Interviewer: The starting design is a nanobody against a uracil-DNA glycosylase-like domain-containing protein from Cystobacterineae.

Target: MVAEVRPRMIIALGPVAAQAFLGVGFRMHLSRGQLLDTRWAEGWMATFDPEAVLRLPEGRARAEARIHFEADLRSAAAWLRQRLTGEARARRVEGP

Starting binder: EVQLVESGGGLVQAGGSLRLSCVASGIILSRNIMAWYRQPPGNERDWVATIIRGRTNYADSVKGRFTVSRDNAKNTLYLQMNSLEPEDTATYYCWDLYNNIWGQGTLVTVSS

Predicted complex (target, then binder):
């Protein structure tokens, strides 16, 4: 018997990818950057498509959009670190 | 459902003015990154302006002539175009970066 493997984290890039998981009712501006526990991963998060950032011209507009994208990724990384740290502590055996 | 609907395009003489509207539904404009693009006949879509939380940026070719504004109560984005030139002839689109949604566009024709 092979155990089913479920990734710890999934990051959906862009609304099309996110809607493939959560449906056509998904709204990027309301849900980007939120960590959700879904049937596909304990840490599911959507952020906007990085290709859309590149559609903006080089300069202030692109730089600001990039900051929001990077903040979403940092949030995901922080969540993952907290999960891994908590699991490491839980595995340690402490005798009475 | 996210929808963007542009309006206000039309035929105008050089030196004239037009105000374009982009009415949004299914998004909150003030919480989004919005832009105006234009596609001249037979050419690629070009960036015109961006608004991010009230900060605006413009292409060099339109600075001083075009102004982006927003009415949050009507969830509507505006592009005020002054001192129009024949080179401004294009289909104008509003764009929602977060949801990657374009409107259908509104045609602006500037005659000599």
């Amino acid at each position: 018997m092979v155990a089913e493997v479920r990734p710890r984290m999934i990051i959906a890039l862009g609304p099309v990818a996110a809607q493939a998981f959560l449906g056509v009712g998904f709204r990027m501006h309301l849900s980007r950057g939120q960590l959700l526990d879904t049937r596909w991963a304990e840490g599911w998060m959507a952020t906007f498509d990085p290709e859309a950032v590149l559609r903006l011209p080089e300069g202030r507009a692109r730089a600001e959009a990039r900051i929001h994208f990077e903040a979403d990724l940092r949030s995901a990384a922080a969540w993952l670190r907290q999960r891994l740290t908590g699991e490491a502590r839980a595995r340690r055996v402490e005798g009475p | 459902e996210v929808q963007l609907v542009e309006s206000g395009g039309g035929l105008v003489q050089a030196g004239g003015s037009l105000r374009l509207s982009c009415v949004a539904s299914g998004i909150i404009l003030s919480r989004n990154i919005m832009a105006w693009y234009r596609q001249p006949p037979g050419n690629e879509r070009d960036w015109v302006a961006t608004i991010i939380r009230g900060r605006t940026n413009y292409a060099d070719s339109v600075k001083g002539r075009f102004t982006v504004s927003r009415d949050n109560a009507k969830n509507t984005l505006y592009l005020q175009m002054n001192s129009l030139e024949p080179e401004d002839t294009a289909t104008y689109y509003c764009w929602d970066l977060y949801n990657n949604i374009w409107g259908q566009g509104t045609l602006v024709t500037v005659s000599s």

How does it sit?

Designer: The structures and binding outcomes here all come from prediction, not measurement. With each chain numbered sequentially, the binder's CDR3 lays W95, L97 and Y98 across a largely nonpolar target patch that includes M28, F48, A52 and L56. CDR1 meets target H29, CDR2 faces the target helix bearing R60 and E64, and framework Y37 and W102 flank target R55.

Interviewer: Binder I52, in CDR2, rests against target E64. Can the I52F variant out-bind the starting design?

Designer: No, the prediction is a tie, so the start remains our template, the best design so far. The ring reaches target A61 as well as E64, but hydrogen bonds to target H29 and H68 disappear elsewhere, perhaps cancelling the gain.

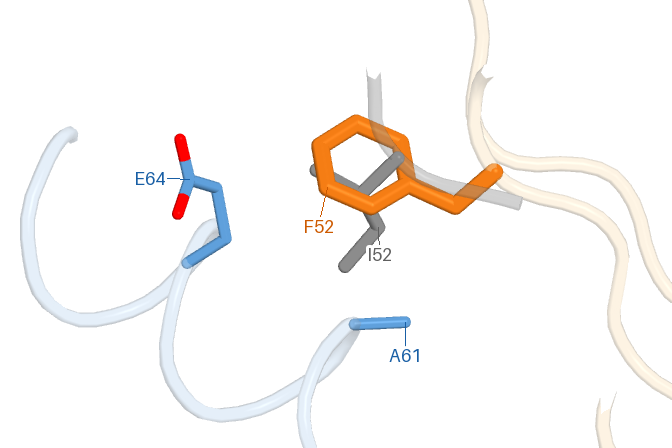
I52F beside target A61 and E64, with the old side chain gray, the new one orange and target residues blue. Dashes in these pictures mark polar contacts in a single prediction; the description keeps to bonds found in a majority of the models.

Interviewer: Binder Y98 touches target M28, H29, R32 and F48. Is Y98I harmful or helpful?

Designer: Helpful, in the prediction, and it joins the template. Isoleucine keeps those partners, and binder N99 gains a hydrogen bond to target H29. A compact nonpolar side chain may let the loop settle better.

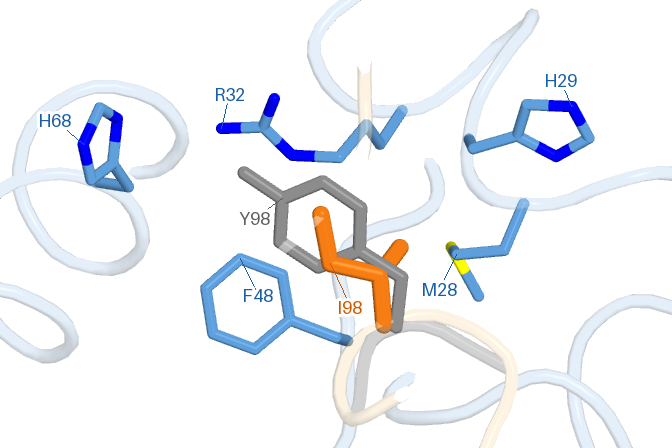
Y98I with target M28, H29, R32 and F48.

Interviewer: Binder I28 contacts target H29, binder I52 now meets target E64, A65 and H68, and binder I98 covers the target's M28 patch. How does binding shift, if at all, with I28D/I52F/I98S?

Designer: Predicted binding drops sharply, and no reliable pose emerges. Making two nonpolar contacts polar could be responsible, but this variant doesn't separate the three mutations.

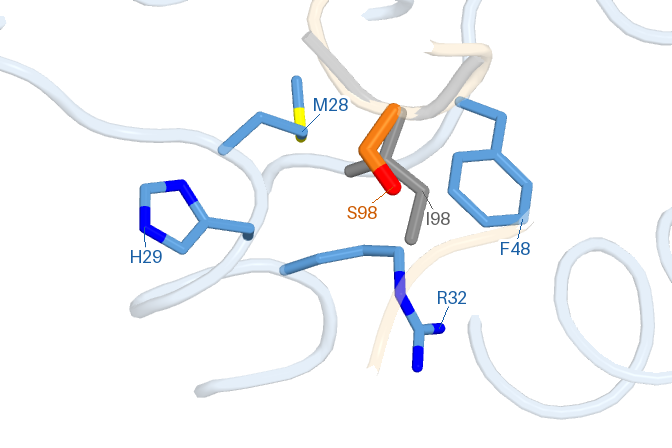
I98S with target M28, H29, R32 and F48.

Interviewer: What happens with I52F alone on the Y98I template, where that isoleucine touches target E64, A65 and H68?

Designer: Binding is expected to fall a long way. The ring retains only target H68, and binder I98 loses target R32. The same mutation is neutral in the starting design, so room for a ring seems to depend on how the rest of the binder sits.

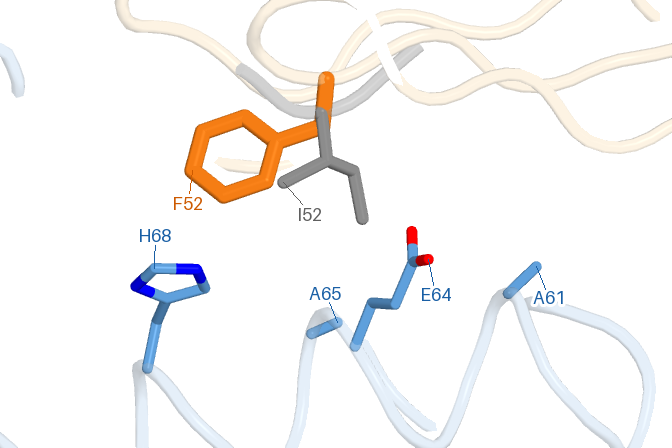
I52F with target A61, E64, A65 and H68.

Interviewer: Next door, binder R53 leans on target H68. Can R53N beat the template?

Designer: No, they come out about level in the prediction, and the template stays. Asparagine only grazes H68, while binder N57 gains a hydrogen bond to target R60. The arginine's contact probably contributes little.

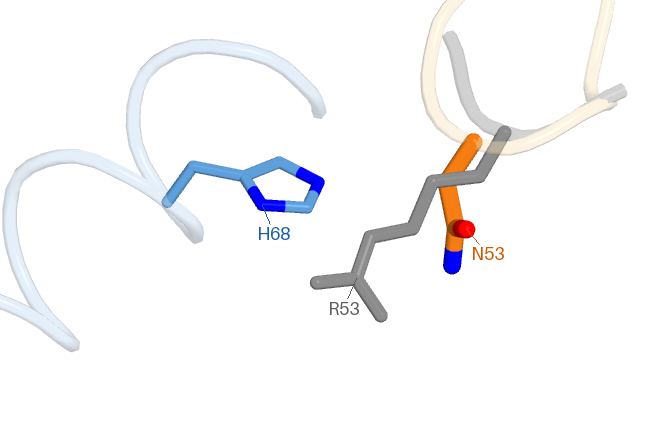
R53N beside target H68.

Interviewer: Binder N57, also in CDR2, touches target R60 and A61 and hydrogen-bonds to target E64. Does N57R help or harm the complex?

Designer: It is predicted to do considerable harm. Arginine forms a salt bridge with E64 but brings its positive charge close to R60. That repulsion may outweigh the bridge, and contacts with target R27 and H29 are lost too.

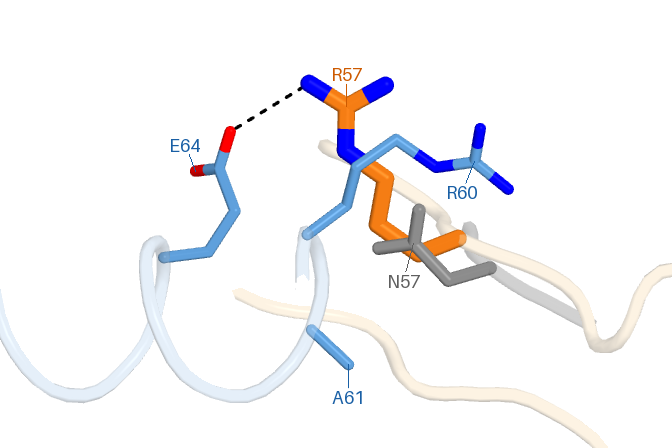
N57R with target R60, A61 and E64.

Interviewer: And which way does binding move if that same asparagine becomes acidic, in N57D?

Designer: Downward, as modelled. Aspartate makes a salt bridge with target R60 but gives up target A61 and E64, and binder I28 loses its backbone hydrogen bond to target H29. Matching a charge apparently isn't enough here.

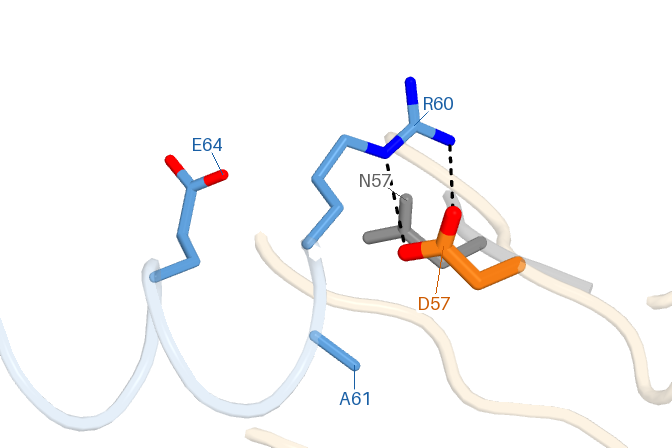
N57D with target R60, A61 and E64.

Interviewer: In CDR3, binder W95 lies against target A52, R55 and L56. What happens to binding with W95S?

Designer: It is predicted to plunge, with no dependable placement of the binder. Serine is small and polar, and probably cannot replace the broad surface tryptophan buries against those residues.

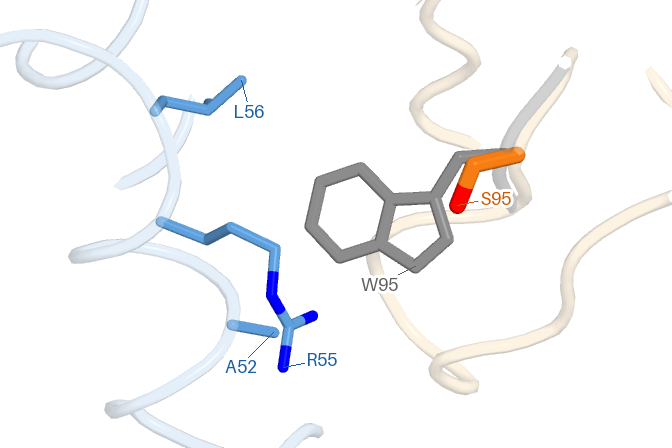
W95S laid onto the earlier design's pose, with target A52, R55 and L56.

Interviewer: Back at binder I52, against target E64, A65 and H68, can I52M outdo the template?

Designer: No, its predicted binding falls short. Methionine keeps E64 and A65 but loses H68, and binder N99 loses its hydrogen bond to target H29. A branched side chain may fit this helix better than a long, flexible one.

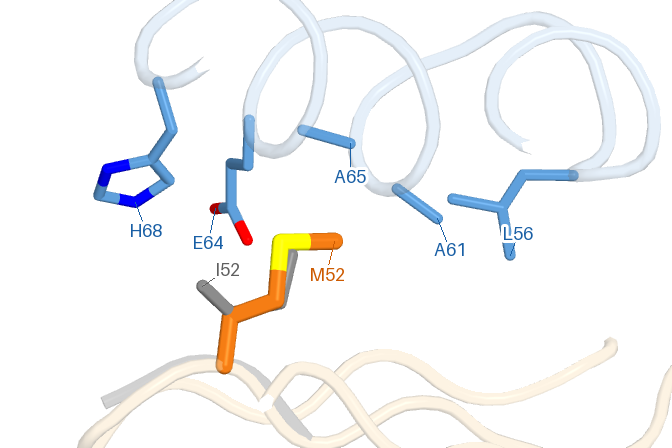
I52M with target L56, A61, E64, A65 and H68.

Interviewer: Binder I27 touches target H29, binder R55 lies against target E64 near target R60, and binder N100 hydrogen-bonds to target R55. Is I27N/R55S/N100Y helpful or harmful?

Designer: Very harmful, by the prediction, which finds no trustworthy pose. All three loops change together, so lost packing, a lost hydrogen bond and crowding by tyrosine all remain possible causes.

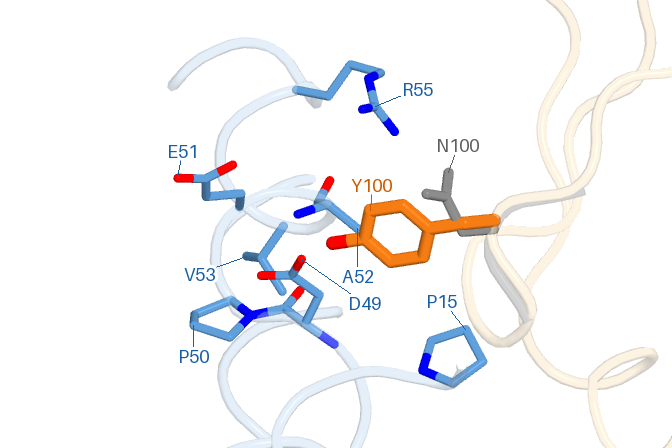
N100Y laid onto the earlier design's pose, with target residues including P15, D49, A52 and R55.

Interviewer: How does binding shift with I27N/I52D/I98Y? Those binder isoleucines contact the target's H29, its E64 helix and its M28 patch, respectively.

Designer: Steeply downward, as computed. Binder N27 hardly reaches H29, binder D52 puts a negative charge beside E64, and the restored tyrosine misses target R32. Repulsion and lost packing plausibly add to the cost of undoing Y98I.

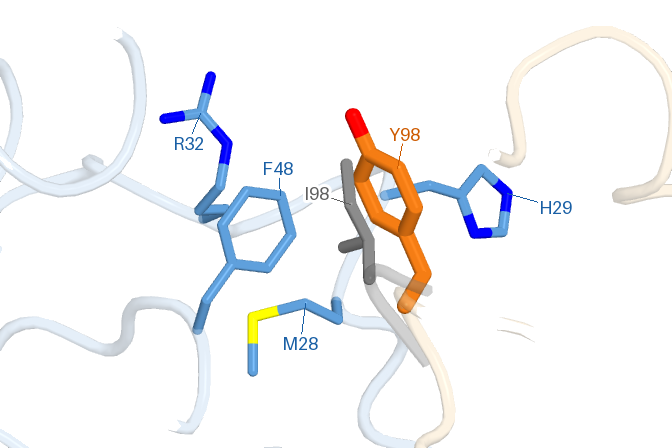
I98Y with target M28, H29, R32 and F48.

Interviewer: Binder N32 touches target H29, and binder L97 sits on target F48, A52 and L56, next to the patch under binder I98. What happens with N32Y/L97A/I98Y?

Designer: Expected binding goes far down, and the pose becomes uncertain. Alanine may leave a gap in the nonpolar centre of the interface, though either tyrosine could share the blame.

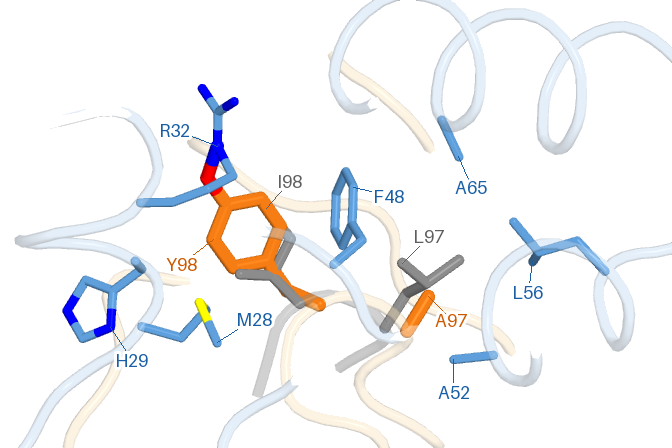
I98Y and L97A with target residues including M28, H29, F48, A52 and L56.

Interviewer: Changing only that leucine over target F48, A52 and L56, can L97P out-bind the template?

Designer: No, it is predicted to fall far short. The binder adopts a different pose, with proline against target L22. Proline restricts the backbone and lacks leucine's reach, so it may disturb both loop shape and packing.

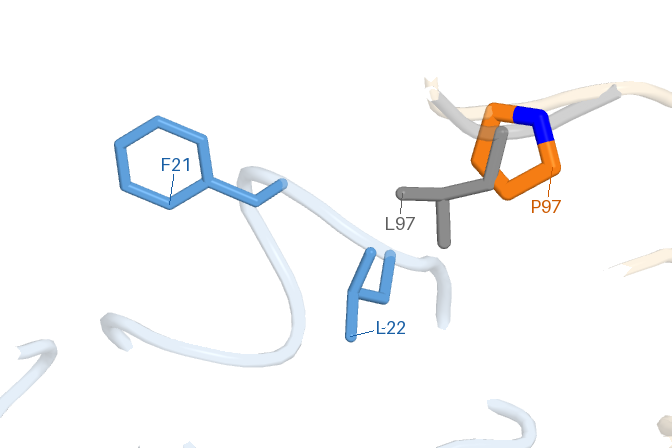
L97P with the old binder laid onto the new pose, beside target F21 and L22.

Interviewer: In CDR1, binder R31 only brushes target H29 and L30. Does R31I hurt or help?

Designer: It helps predicted binding, so the template now carries R31I/Y98I. Isoleucine settles against H29. A short nonpolar group probably makes better use of that ring than a mobile, charged arginine does.

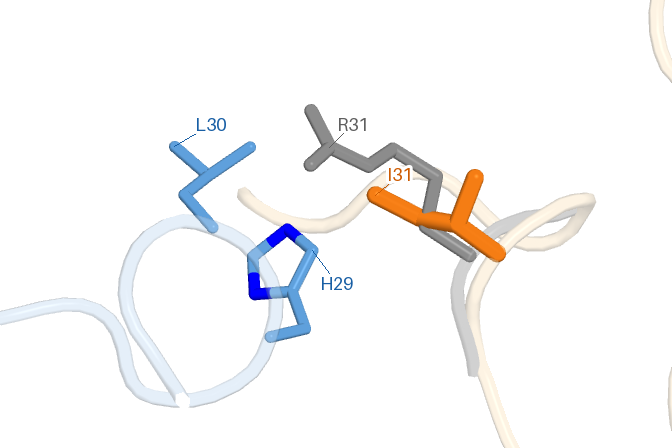
R31I beside target H29 and L30.

Interviewer: Binder R55 touches target E64, binder N57 meets target R60, A61 and E64, and binder N99 hydrogen-bonds to target H29 and the backbone of target M28. Does binding shift with R55F/N57E/N99E?

Designer: It shifts upward in the prediction, and all three enter the template. Binder F55 lies against target R60. Binder E57 touches target G59 and R60 and hydrogen-bonds to the target backbone at R60 and A61. Binder E99 retains the earlier bonds, adds one to the backbone of target H29, and rests on target R27 and M28.

Glutamate may reach backbone groups that the shorter aspartate misses at 57, but no mutation here can take sole credit. The gain comes even though binder I31 loses its contact with target H29 and binder R53 ends up near the like charge of target R60.

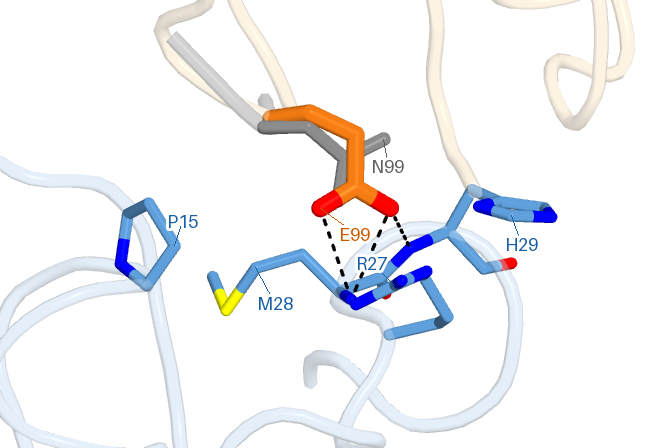
N99E with target P15, R27, M28 and H29.

Interviewer: Binder L97 now contacts target F48, A52 and V53. What becomes of binding with L97F?

Designer: It is expected to stay about the same, so leucine remains. The ring adds target L56 and A65, but binder I33, T50 and N100 lose contacts. The extra bulk seems to redistribute packing without improving it.

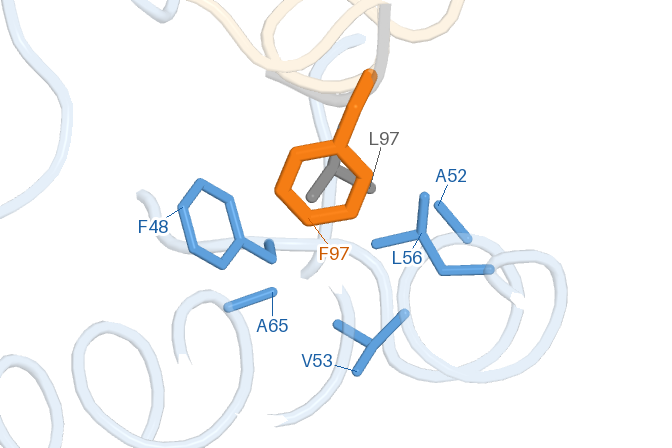
L97F with target F48, A52, V53, L56 and A65.

Interviewer: Which design comes out best overall?

Designer: The one carrying R31I/R55F/N57E/Y98I/N99E. Its predicted binding is far better than the start's, and its interface is modelled with confidence.

Its sequence is: EVQLVESGGGLVQAGGSLRLSCVASGIILSINIMAWYRQPPGNERDWVATIIRGFTEYADSVKGRFTVSRDNAKNTLYLQMNSLEPEDTATYYCWDLIENIWGQGTLVTVSS

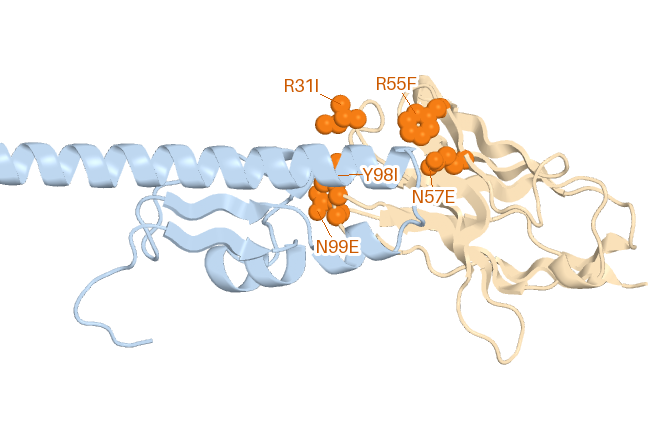
The whole final complex, with the target pale blue, the binder pale orange and side chains that differ from the start as orange spheres.

Interviewer: So what does this target want from a binder?

Designer: The predictions favor a nonpolar CDR3 core: tryptophan at binder 95 against target A52, R55 and L56, leucine or phenylalanine at 97 over target F48, and isoleucine in preference to tyrosine at 98. Binder Y37, N100 and W102 surround target R55, though none is varied alone.

Around that core, they favor isoleucine at binder 31 and 52. They also favor, as a set, phenylalanine at binder 55 against target R60 and glutamates at binder 57 and 99 that reach the target backbone.

They disfavor serine at binder 95, proline at 97, arginine or aspartate at 57, and methionine or phenylalanine at 52 once I98 is present. Combinations that make the interface isoleucines polar also fare badly. A new salt bridge or a larger ring does not by itself improve predicted binding, probably because it can cost contacts elsewhere.